# Fitting a helical minibinder to interleukin-12 receptor subunit beta-1

The target, a fibronectin type-III domain of human interleukin-12 receptor subunit beta-1: TPHHVSVKNHSLDSVSVDWAPSLLSTCPGVLKEYVVRCRDEDSKQVSEHPVQPTETQVTLSGLRAGVAYTVQVRADTAWLRGVWSQPQRFSIEVQ

The starting minibinder, 87 residues long: SNAAFEQMVLKHLEFLASITDPKQLAKKAEFLKKMMKLAERYKKAKEKGDEKMIRILKRKMRALMRGMRGELPEEFRKRMPDEEESN

The two are predicted to dock like this:
């Protein structure tokens, strides 16, 4: 389970999401990918973003200022899906 | 349930990944290899809906996790996840 999920401003319509590497990343061939899930809390629309196992960051674009979002990260093996991280709520400030 | 079992297996894989003691690395590698082979067979059995094979593979994976507890030094046994699902 990924820990220390952090969200940082990137631009007016995007954020950078980063997390601590899964312990599974220390074992060759075990970690297949991370999946980042972002939910728009107004529309309830969900997006999922697969990320290579060697990466611990992704930029989420096309977001709307003033909207509440929830992001979670999951570390998957080829055989078993991981557990979603604790949800992190964020919004982009309206300028 | 299959989901609860799968989470238990994942916790054991994360535990194995946490072992950095050079004296245990060979045992760690052996357990990971055996568990990964069983997990692959388990995934295939799920895809086929082979309930009999699923039960057999769960039993084998639980036995492997119990065997791992018996082969590791006591300090590691205290950190191991439970090998049983909650009822």
């Amino acid at each position: 389970t990924p820990h220390h999920v952090s969200v940082k401003n990137h631009s007016l319509d995007s954020v950078s999401v980063d997390w601590a590497p899964s312990l599974l990343s220390t074992c060759p061939g075990v970690l297949k990918e991370y999946v980042v899930r972002c939910r728009d809390e107004d529309s309830k629309q969900v997006s999922e973003h697969p990320v290579q196992p060697t990466e611990t960051q992704v930029t989420l674009s096309g977001l709307r200022a003033g909207v509440a979002y929830t992001v979670q990260v999951r570390a998957d093996t080829a055989w078993l899906r991981g557990v979603w991280s604790q949800p992190q709520r964020f919004s982009i400030e309206v300028q | 349930s299959n989901a609860a079992f799968e989470q238990m297996v994942l916790k054991h894989l994360e535990f194995l990944a946490s072992i950095t003691d050079p004296k245990q690395l060979a045992k760690k590698a052996e357990f990971l290899k055996k568990m990964m082979k069983l997990a692959e067979r388990y995934k295939k059995a799920k895809e086929k809906g082979d309930e009999k094979m699923i039960r057999i593979l769960k039993r084998k994976m639980r036995a492997l996790m119990r065997g791992m507890r018996g082969e590791l030094p006591e300090e590691f046994r205290k950190r191991m996840p439970d090998e049983e699902e909650s009822n």

The site combined the target's Thr1, a partly helical patch from Leu23 to Val30, and a stretch from Thr77 to Val83, mostly loop, that presented Trp79 and Leu80. The binder met it with helices 1 and 2. All binding effects and structures described here came from structure prediction, not from experiments.

Every mutation was made in the binder, on the best sequence so far, called the working design.

## Helix 1 and the Leu23 patch

Ala3 to Lys with Arg66 to Lys left predicted affinity essentially unchanged. Neither position, in helices 1 and 3 respectively, held a steady target contact before or after. Binder Gln7 lost its packing against target Val83 at no evident cost, and the starting sequence remained the working design.

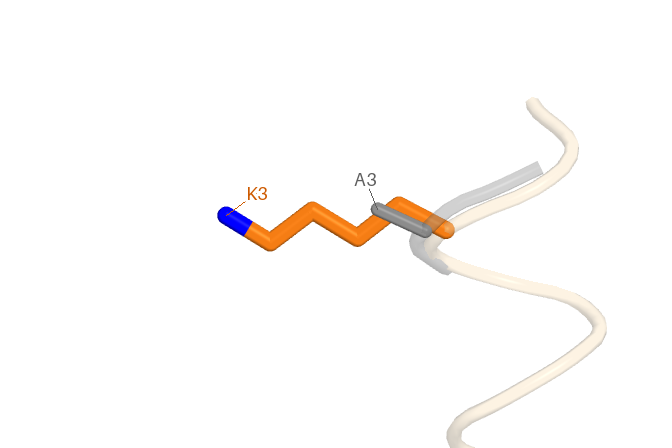
Ala3 to Lys, with no target residue near enough to draw; close-ups show old side chains in gray, new ones in orange and target residues in blue. Dashes in these pictures mark polar contacts in a single prediction; the discussion ignores those that don't recur across predictions.

Leu10 to Val, Ala17 to Tyr and Tyr42 to Ile together lowered predicted affinity. The original residues had rested on target Gly82, Leu23 and Leu80, respectively, and the mutant could not be placed reliably. Shorter, beta-branched side chains at 10 and 42 may have left gaps, or the new ring at 17 may have lacked room.

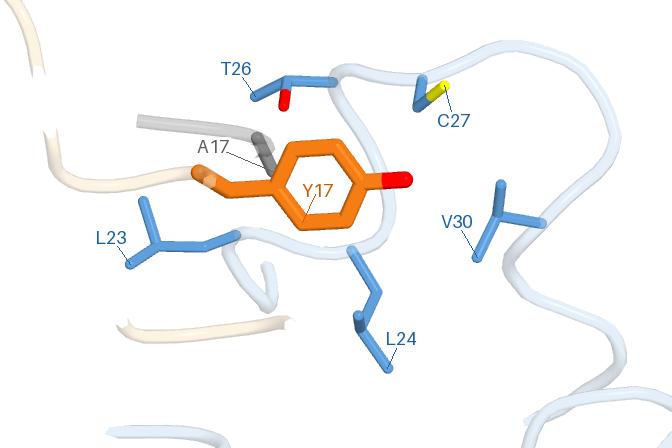
Ala17 to Tyr, with target Leu23, Leu24 and Cys27.

With Glu14 to Phe and Ala17 to Ile, predicted affinity fell sharply. Glu14 had hydrogen-bonded to the backbone of target Thr1 and lain against Leu24. Phenylalanine cannot make that bond, and isoleucine added bulk beside target Leu23, but without a dependable pose either explanation remained tentative.

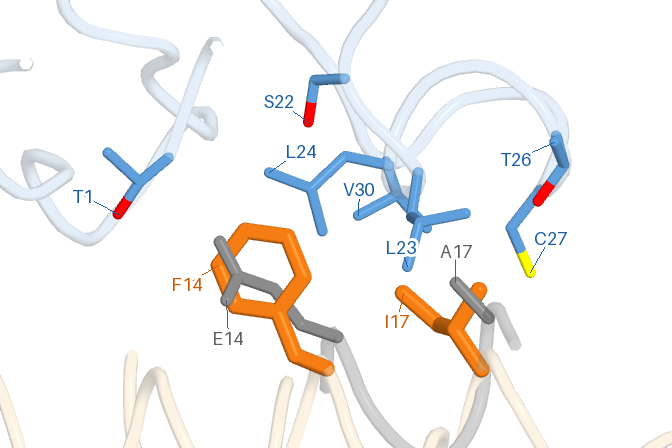
Glu14 to Phe and Ala17 to Ile, with target Thr1, Leu23 and Leu24.

Ala17 to Thr, Ser18 to Met and Tyr42 to Lys were computed to be strongly unfavorable. Ala17 had packed against target Leu23, which Ser18 only grazed, and the new complex was uncertain. Replacing the helix 2 tyrosine beside target Leu80 with a flexible, charged chain plausibly contributed.

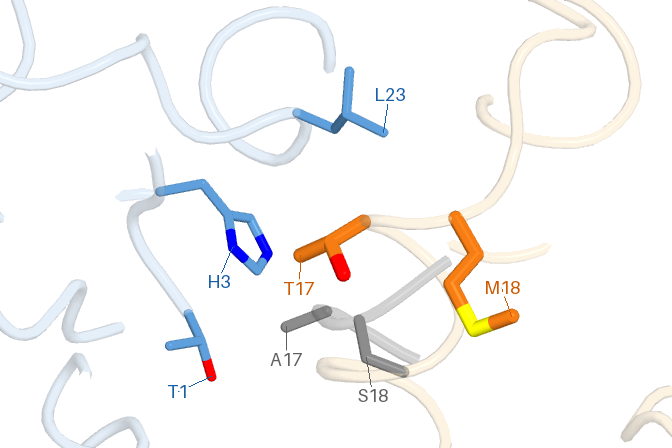
Ala17 to Thr and Ser18 to Met near target Thr1, His3 and Leu23, with the old binder overlaid on the new pose.

## The loop from Trp79 to Val83

Predicted affinity decreased with Gln7 to Leu and Met36 to Tyr. Gln7 had contacted target Val83 from helix 1, and Met36 had contacted Trp79 from helix 2. No convincing arrangement emerged; perhaps a rigid ring fitted against the indole less easily than a flexible chain.

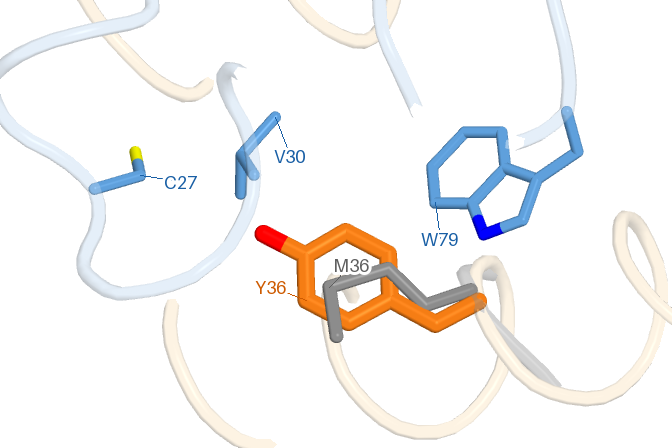
Met36 to Tyr, with target Cys27, Val30 and Trp79.

Glu6 to Ile paired with Ala39 to Met was expected to hurt binding badly. Glu6 had leaned on target Leu80 and Ala39 on Trp79, so both mutations bore on the same hydrophobic spot. The binder's position became doubtful, and the loss could not be assigned to either.

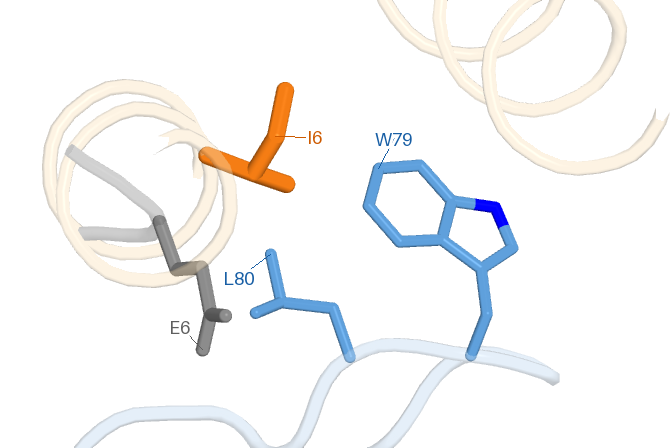
Glu6 to Ile, with target Trp79 and Leu80.

Leu13 to Trp and Tyr42 to Asn brought a large drop in predicted affinity. Leu13, in helix 1, had only brushed target Leu24, while Tyr42 had packed against Leu80. The resulting pose was unreliable, though tryptophan may have crowded the interface and the small, polar asparagine may have left Leu80 uncovered.

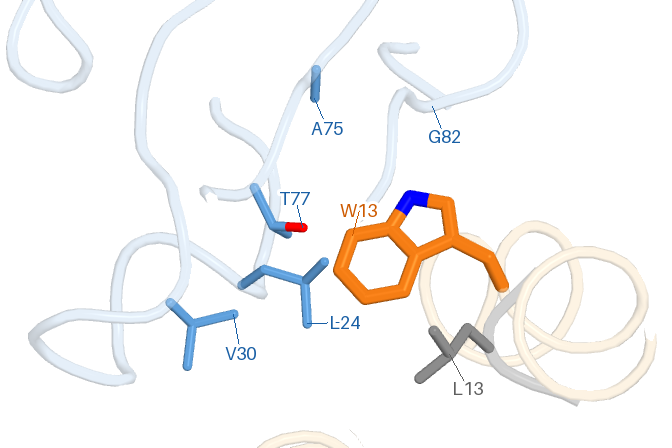
Leu13 to Trp near target Leu24, Val30 and Thr77, with the old binder overlaid on the new pose.

Ala3 to Lys and Gln7 to Glu raised predicted affinity, and both entered the working design. Lys3 made no lasting target contact, while Glu7 sat against target Val83 as glutamine had. Since Lys3 had already appeared in a neutral design, Glu7 seemed the likelier contributor, although it was not tested alone. Attraction to nearby target Arg81 was conceivable, but no salt bridge appeared.

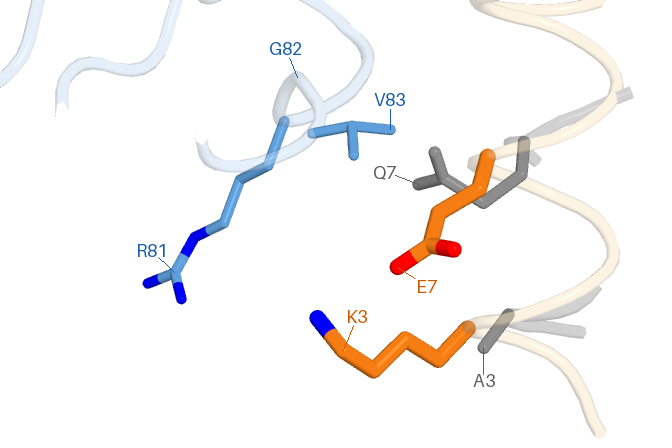
Gln7 to Glu and Ala3 to Lys, with target Arg81, Gly82 and Val83.

On that background, Glu7 to Arg with Lys58 to Arg was computed to be unfavorable. Arg7 still reached target Val83, and position 58, in helix 3, engaged the target in neither form. The charge reversal may have mattered here, but the contacts offered no explanation.

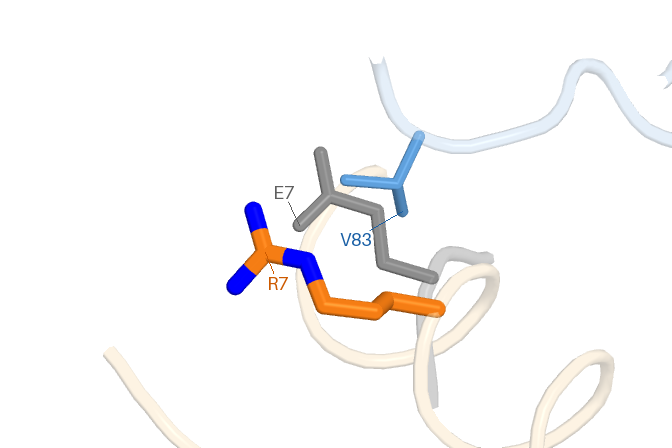
Glu7 to Arg, with target Val83.

## Along helices 1 and 2

After Lys28 to Phe and Tyr42 to Val, both in helix 2, predicted affinity fell steeply. Lys28 had made only glancing contact with target Cys27, whereas Tyr42 had rested on Leu80. The mutant lacked a trustworthy pose; valine, although hydrophobic, may have been too short to replace the ring.

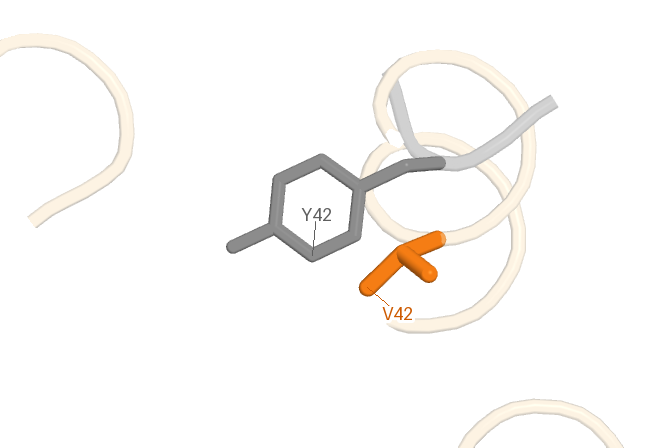
Tyr42 to Val, with the old binder overlaid on the new pose and no target residue near enough to draw.

Glu14 to Trp with Met36 to Val greatly decreased predicted affinity. In the working design, Met36 lay against target Val30 and Trp79, and Glu14 bonded to the Thr1 backbone. The new geometry was uncertain, but losing the carboxylate at 14 and the reach at 36 could have weakened both parts of the site.

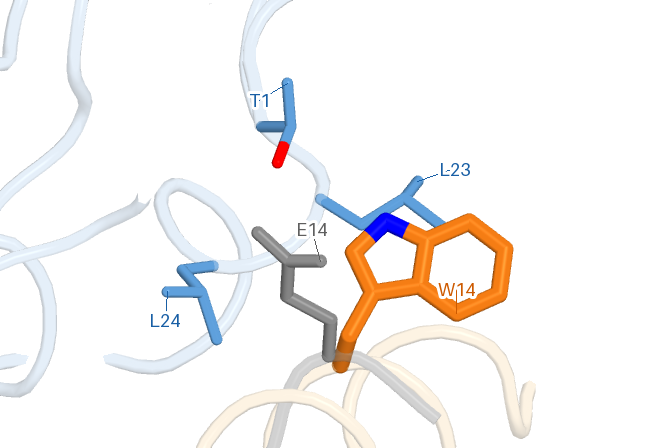
Glu14 to Trp, with target Thr1, Leu23 and Leu24.

Glu7 to Val, Val9 to Met and Ser18 to Gln, all in helix 1, were expected to hurt binding. Positions 7 and 9 kept their contacts with target Val83 and Leu80, Gln18 engaged Leu23 more fully than serine had, and binder Leu32 picked up target Cys27. Added packing thus did not ensure a better prediction, and the contacts left the decline unexplained.

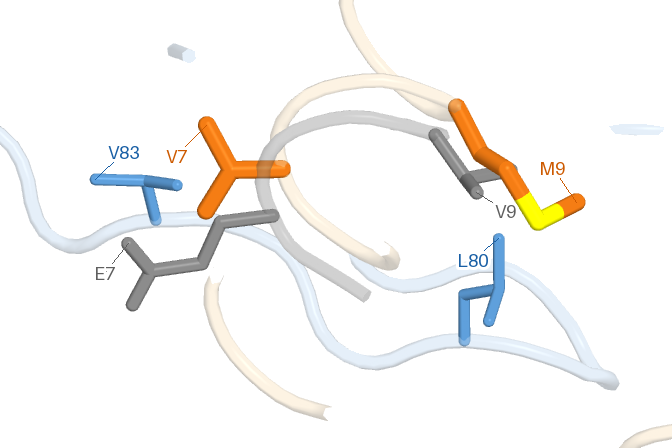
Glu7 to Val and Val9 to Met, with target Leu80 and Val83.

The design carrying Met36 to Leu and Ala39 to Tyr was computed to be highly unfavorable. Both original residues had touched target Trp79 from neighboring helical turns. Tyrosine may have been too large for the space around alanine, although the complex was too uncertain to confirm a clash.

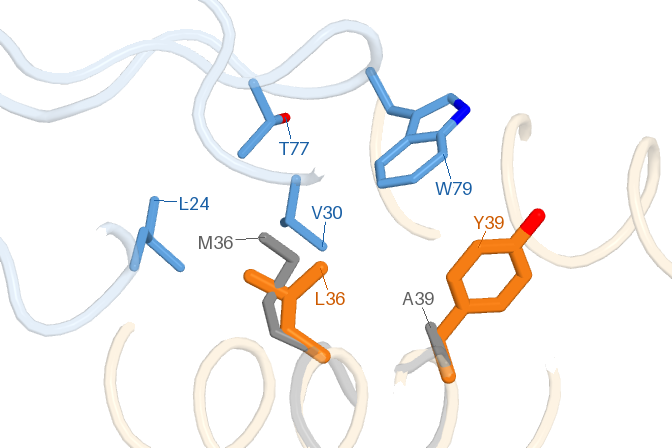
Met36 to Leu and Ala39 to Tyr near target Val30, Thr77 and Trp79, with the old binder overlaid on the new pose.

Gln24 to Leu and Phe31 to Leu made little difference to predicted affinity and were not kept. These helix 2 positions had no stable target partner before or after. Binder Leu10 lost its contact with target Gly82, apparently without penalty.

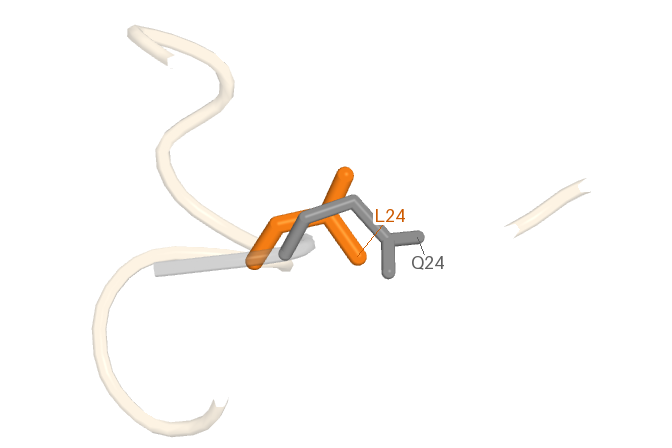
Gln24 to Leu, with no target residue near enough to draw.

Under Leu10 to Trp, Glu14 to Leu and Lys43 to Phe, predicted affinity fell a long way. Leu10 had nestled against target Leu80, Arg81 and Gly82, while Glu14 and Lys43 had bonded to the target backbone at Thr1 and Ala78. No reliable pose remained, possibly because the nonpolar replacements could make neither bond and tryptophan crowded the loop.

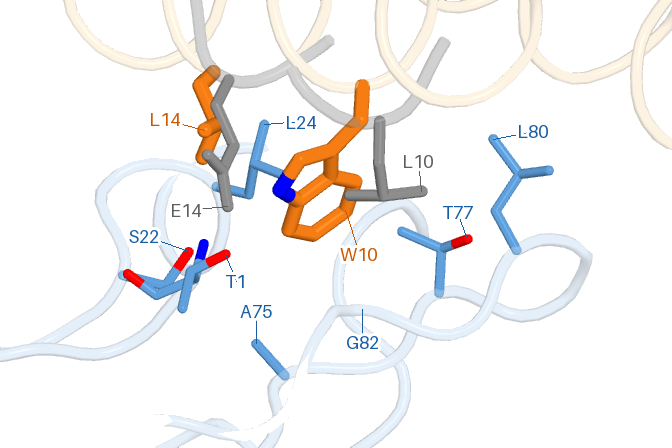
Leu10 to Trp and Glu14 to Leu, with target Thr1, Leu24, Leu80 and Gly82.

## Around Trp79 and Val83

With Ala39 to Leu and Lys52 to Glu, predicted affinity rose sharply, giving a new working design. Alanine had touched only target Trp79, but leucine reached Leu80 as well. Binder Glu40 also gained a hydrogen bond to Trp79, and binder Ala17 added packing against target Leu24. Leucine probably filled spare hydrophobic space, with a shape perhaps better suited than methionine or tyrosine. Position 52, in helix 3, made no steady contact, though an indirect contribution could not be excluded.

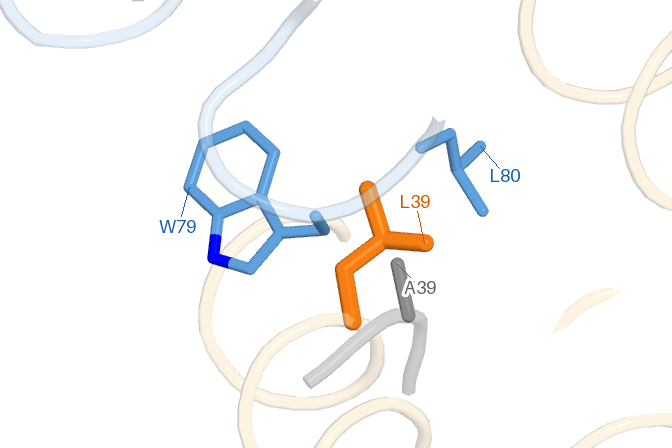
Ala39 to Leu, with target Trp79 and Leu80.

Met8 to Lys, Met36 to Glu and Arg79 to Met were expected to help slightly, and all were carried forward. Glu36 lay against target Trp79 as methionine had, presumably through its methylene groups. Binder positions 8 and 79, in helices 1 and 4, had no consistent target contact. The source of the small gain was unclear, but position 36 evidently tolerated a charge.

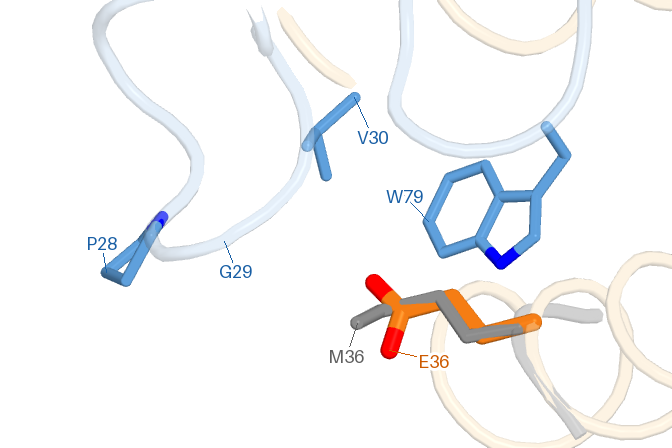
Met36 to Glu, with target Pro28, Val30 and Trp79.

Glu7 to Arg, Gly70 to Lys and Lys78 to Glu left predicted affinity about level, so the working design stood. Arg7 preserved the contact with target Val83, while positions 70 and 78, in helices 3 and 4, formed no steady ones. Arg7 had earlier appeared in an unfavorable design, so any preference for glutamate there seemed to depend on the rest of the sequence.

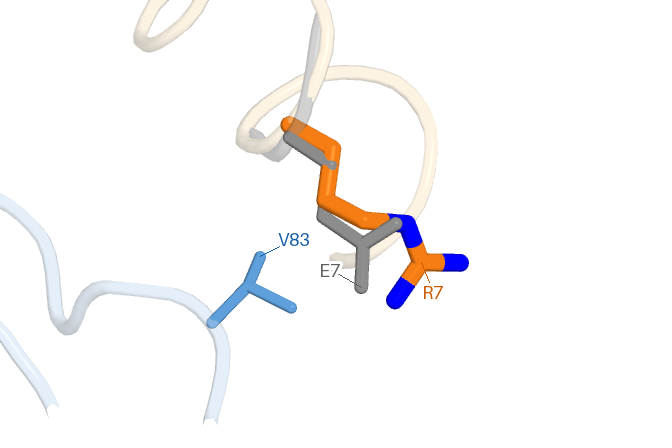
Glu7 to Arg, beside target Val83.

## The interface as a whole

The best design carried Ala3 to Lys, Gln7 to Glu, Met8 to Lys, Met36 to Glu, Ala39 to Leu, Lys52 to Glu and Arg79 to Met. Its predicted affinity was far above that of the start, and its interface was modelled with confidence.

Its sequence: SNKAFEEKVLKHLEFLASITDPKQLAKKAEFLKKMEKLLERYKKAKEKGDEEMIRILKRKMRALMRGMRGELPEEFRKMMPDEEESN

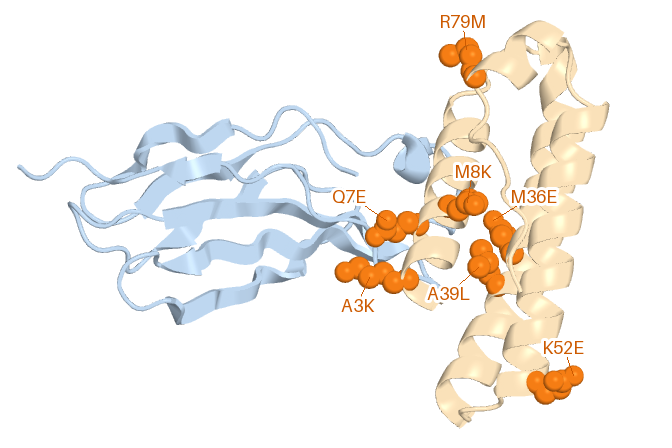
The final complex, with the target in pale blue, the binder in pale orange and side chains that differ from the start as orange spheres.

The predictions favored a binder that packed closely around target Trp79 and Leu80. Binder Leu39 spanned both, while Glu6, Val9, Leu10 and Tyr42 surrounded Leu80. Beside Trp79, a flexible, unbranched glutamate or methionine suited binder position 36, with Glu40 hydrogen-bonding to the tryptophan and Lys43 to the target's Ala78 backbone. On helix 1, the favored arrangement had Glu7 against target Val83, Glu14 bonded to the Thr1 backbone, and a small Ala17 against Leu23 and Leu24.

The predictions disfavored designs that replaced binder Tyr42, made position 14 hydrophobic, enlarged Ala17, or put aromatic rings at 10, 13, 36 or 39. Those mutations always came with others, so the cautions were firmest where losses recurred across different side chains, as at positions 14, 17 and 42.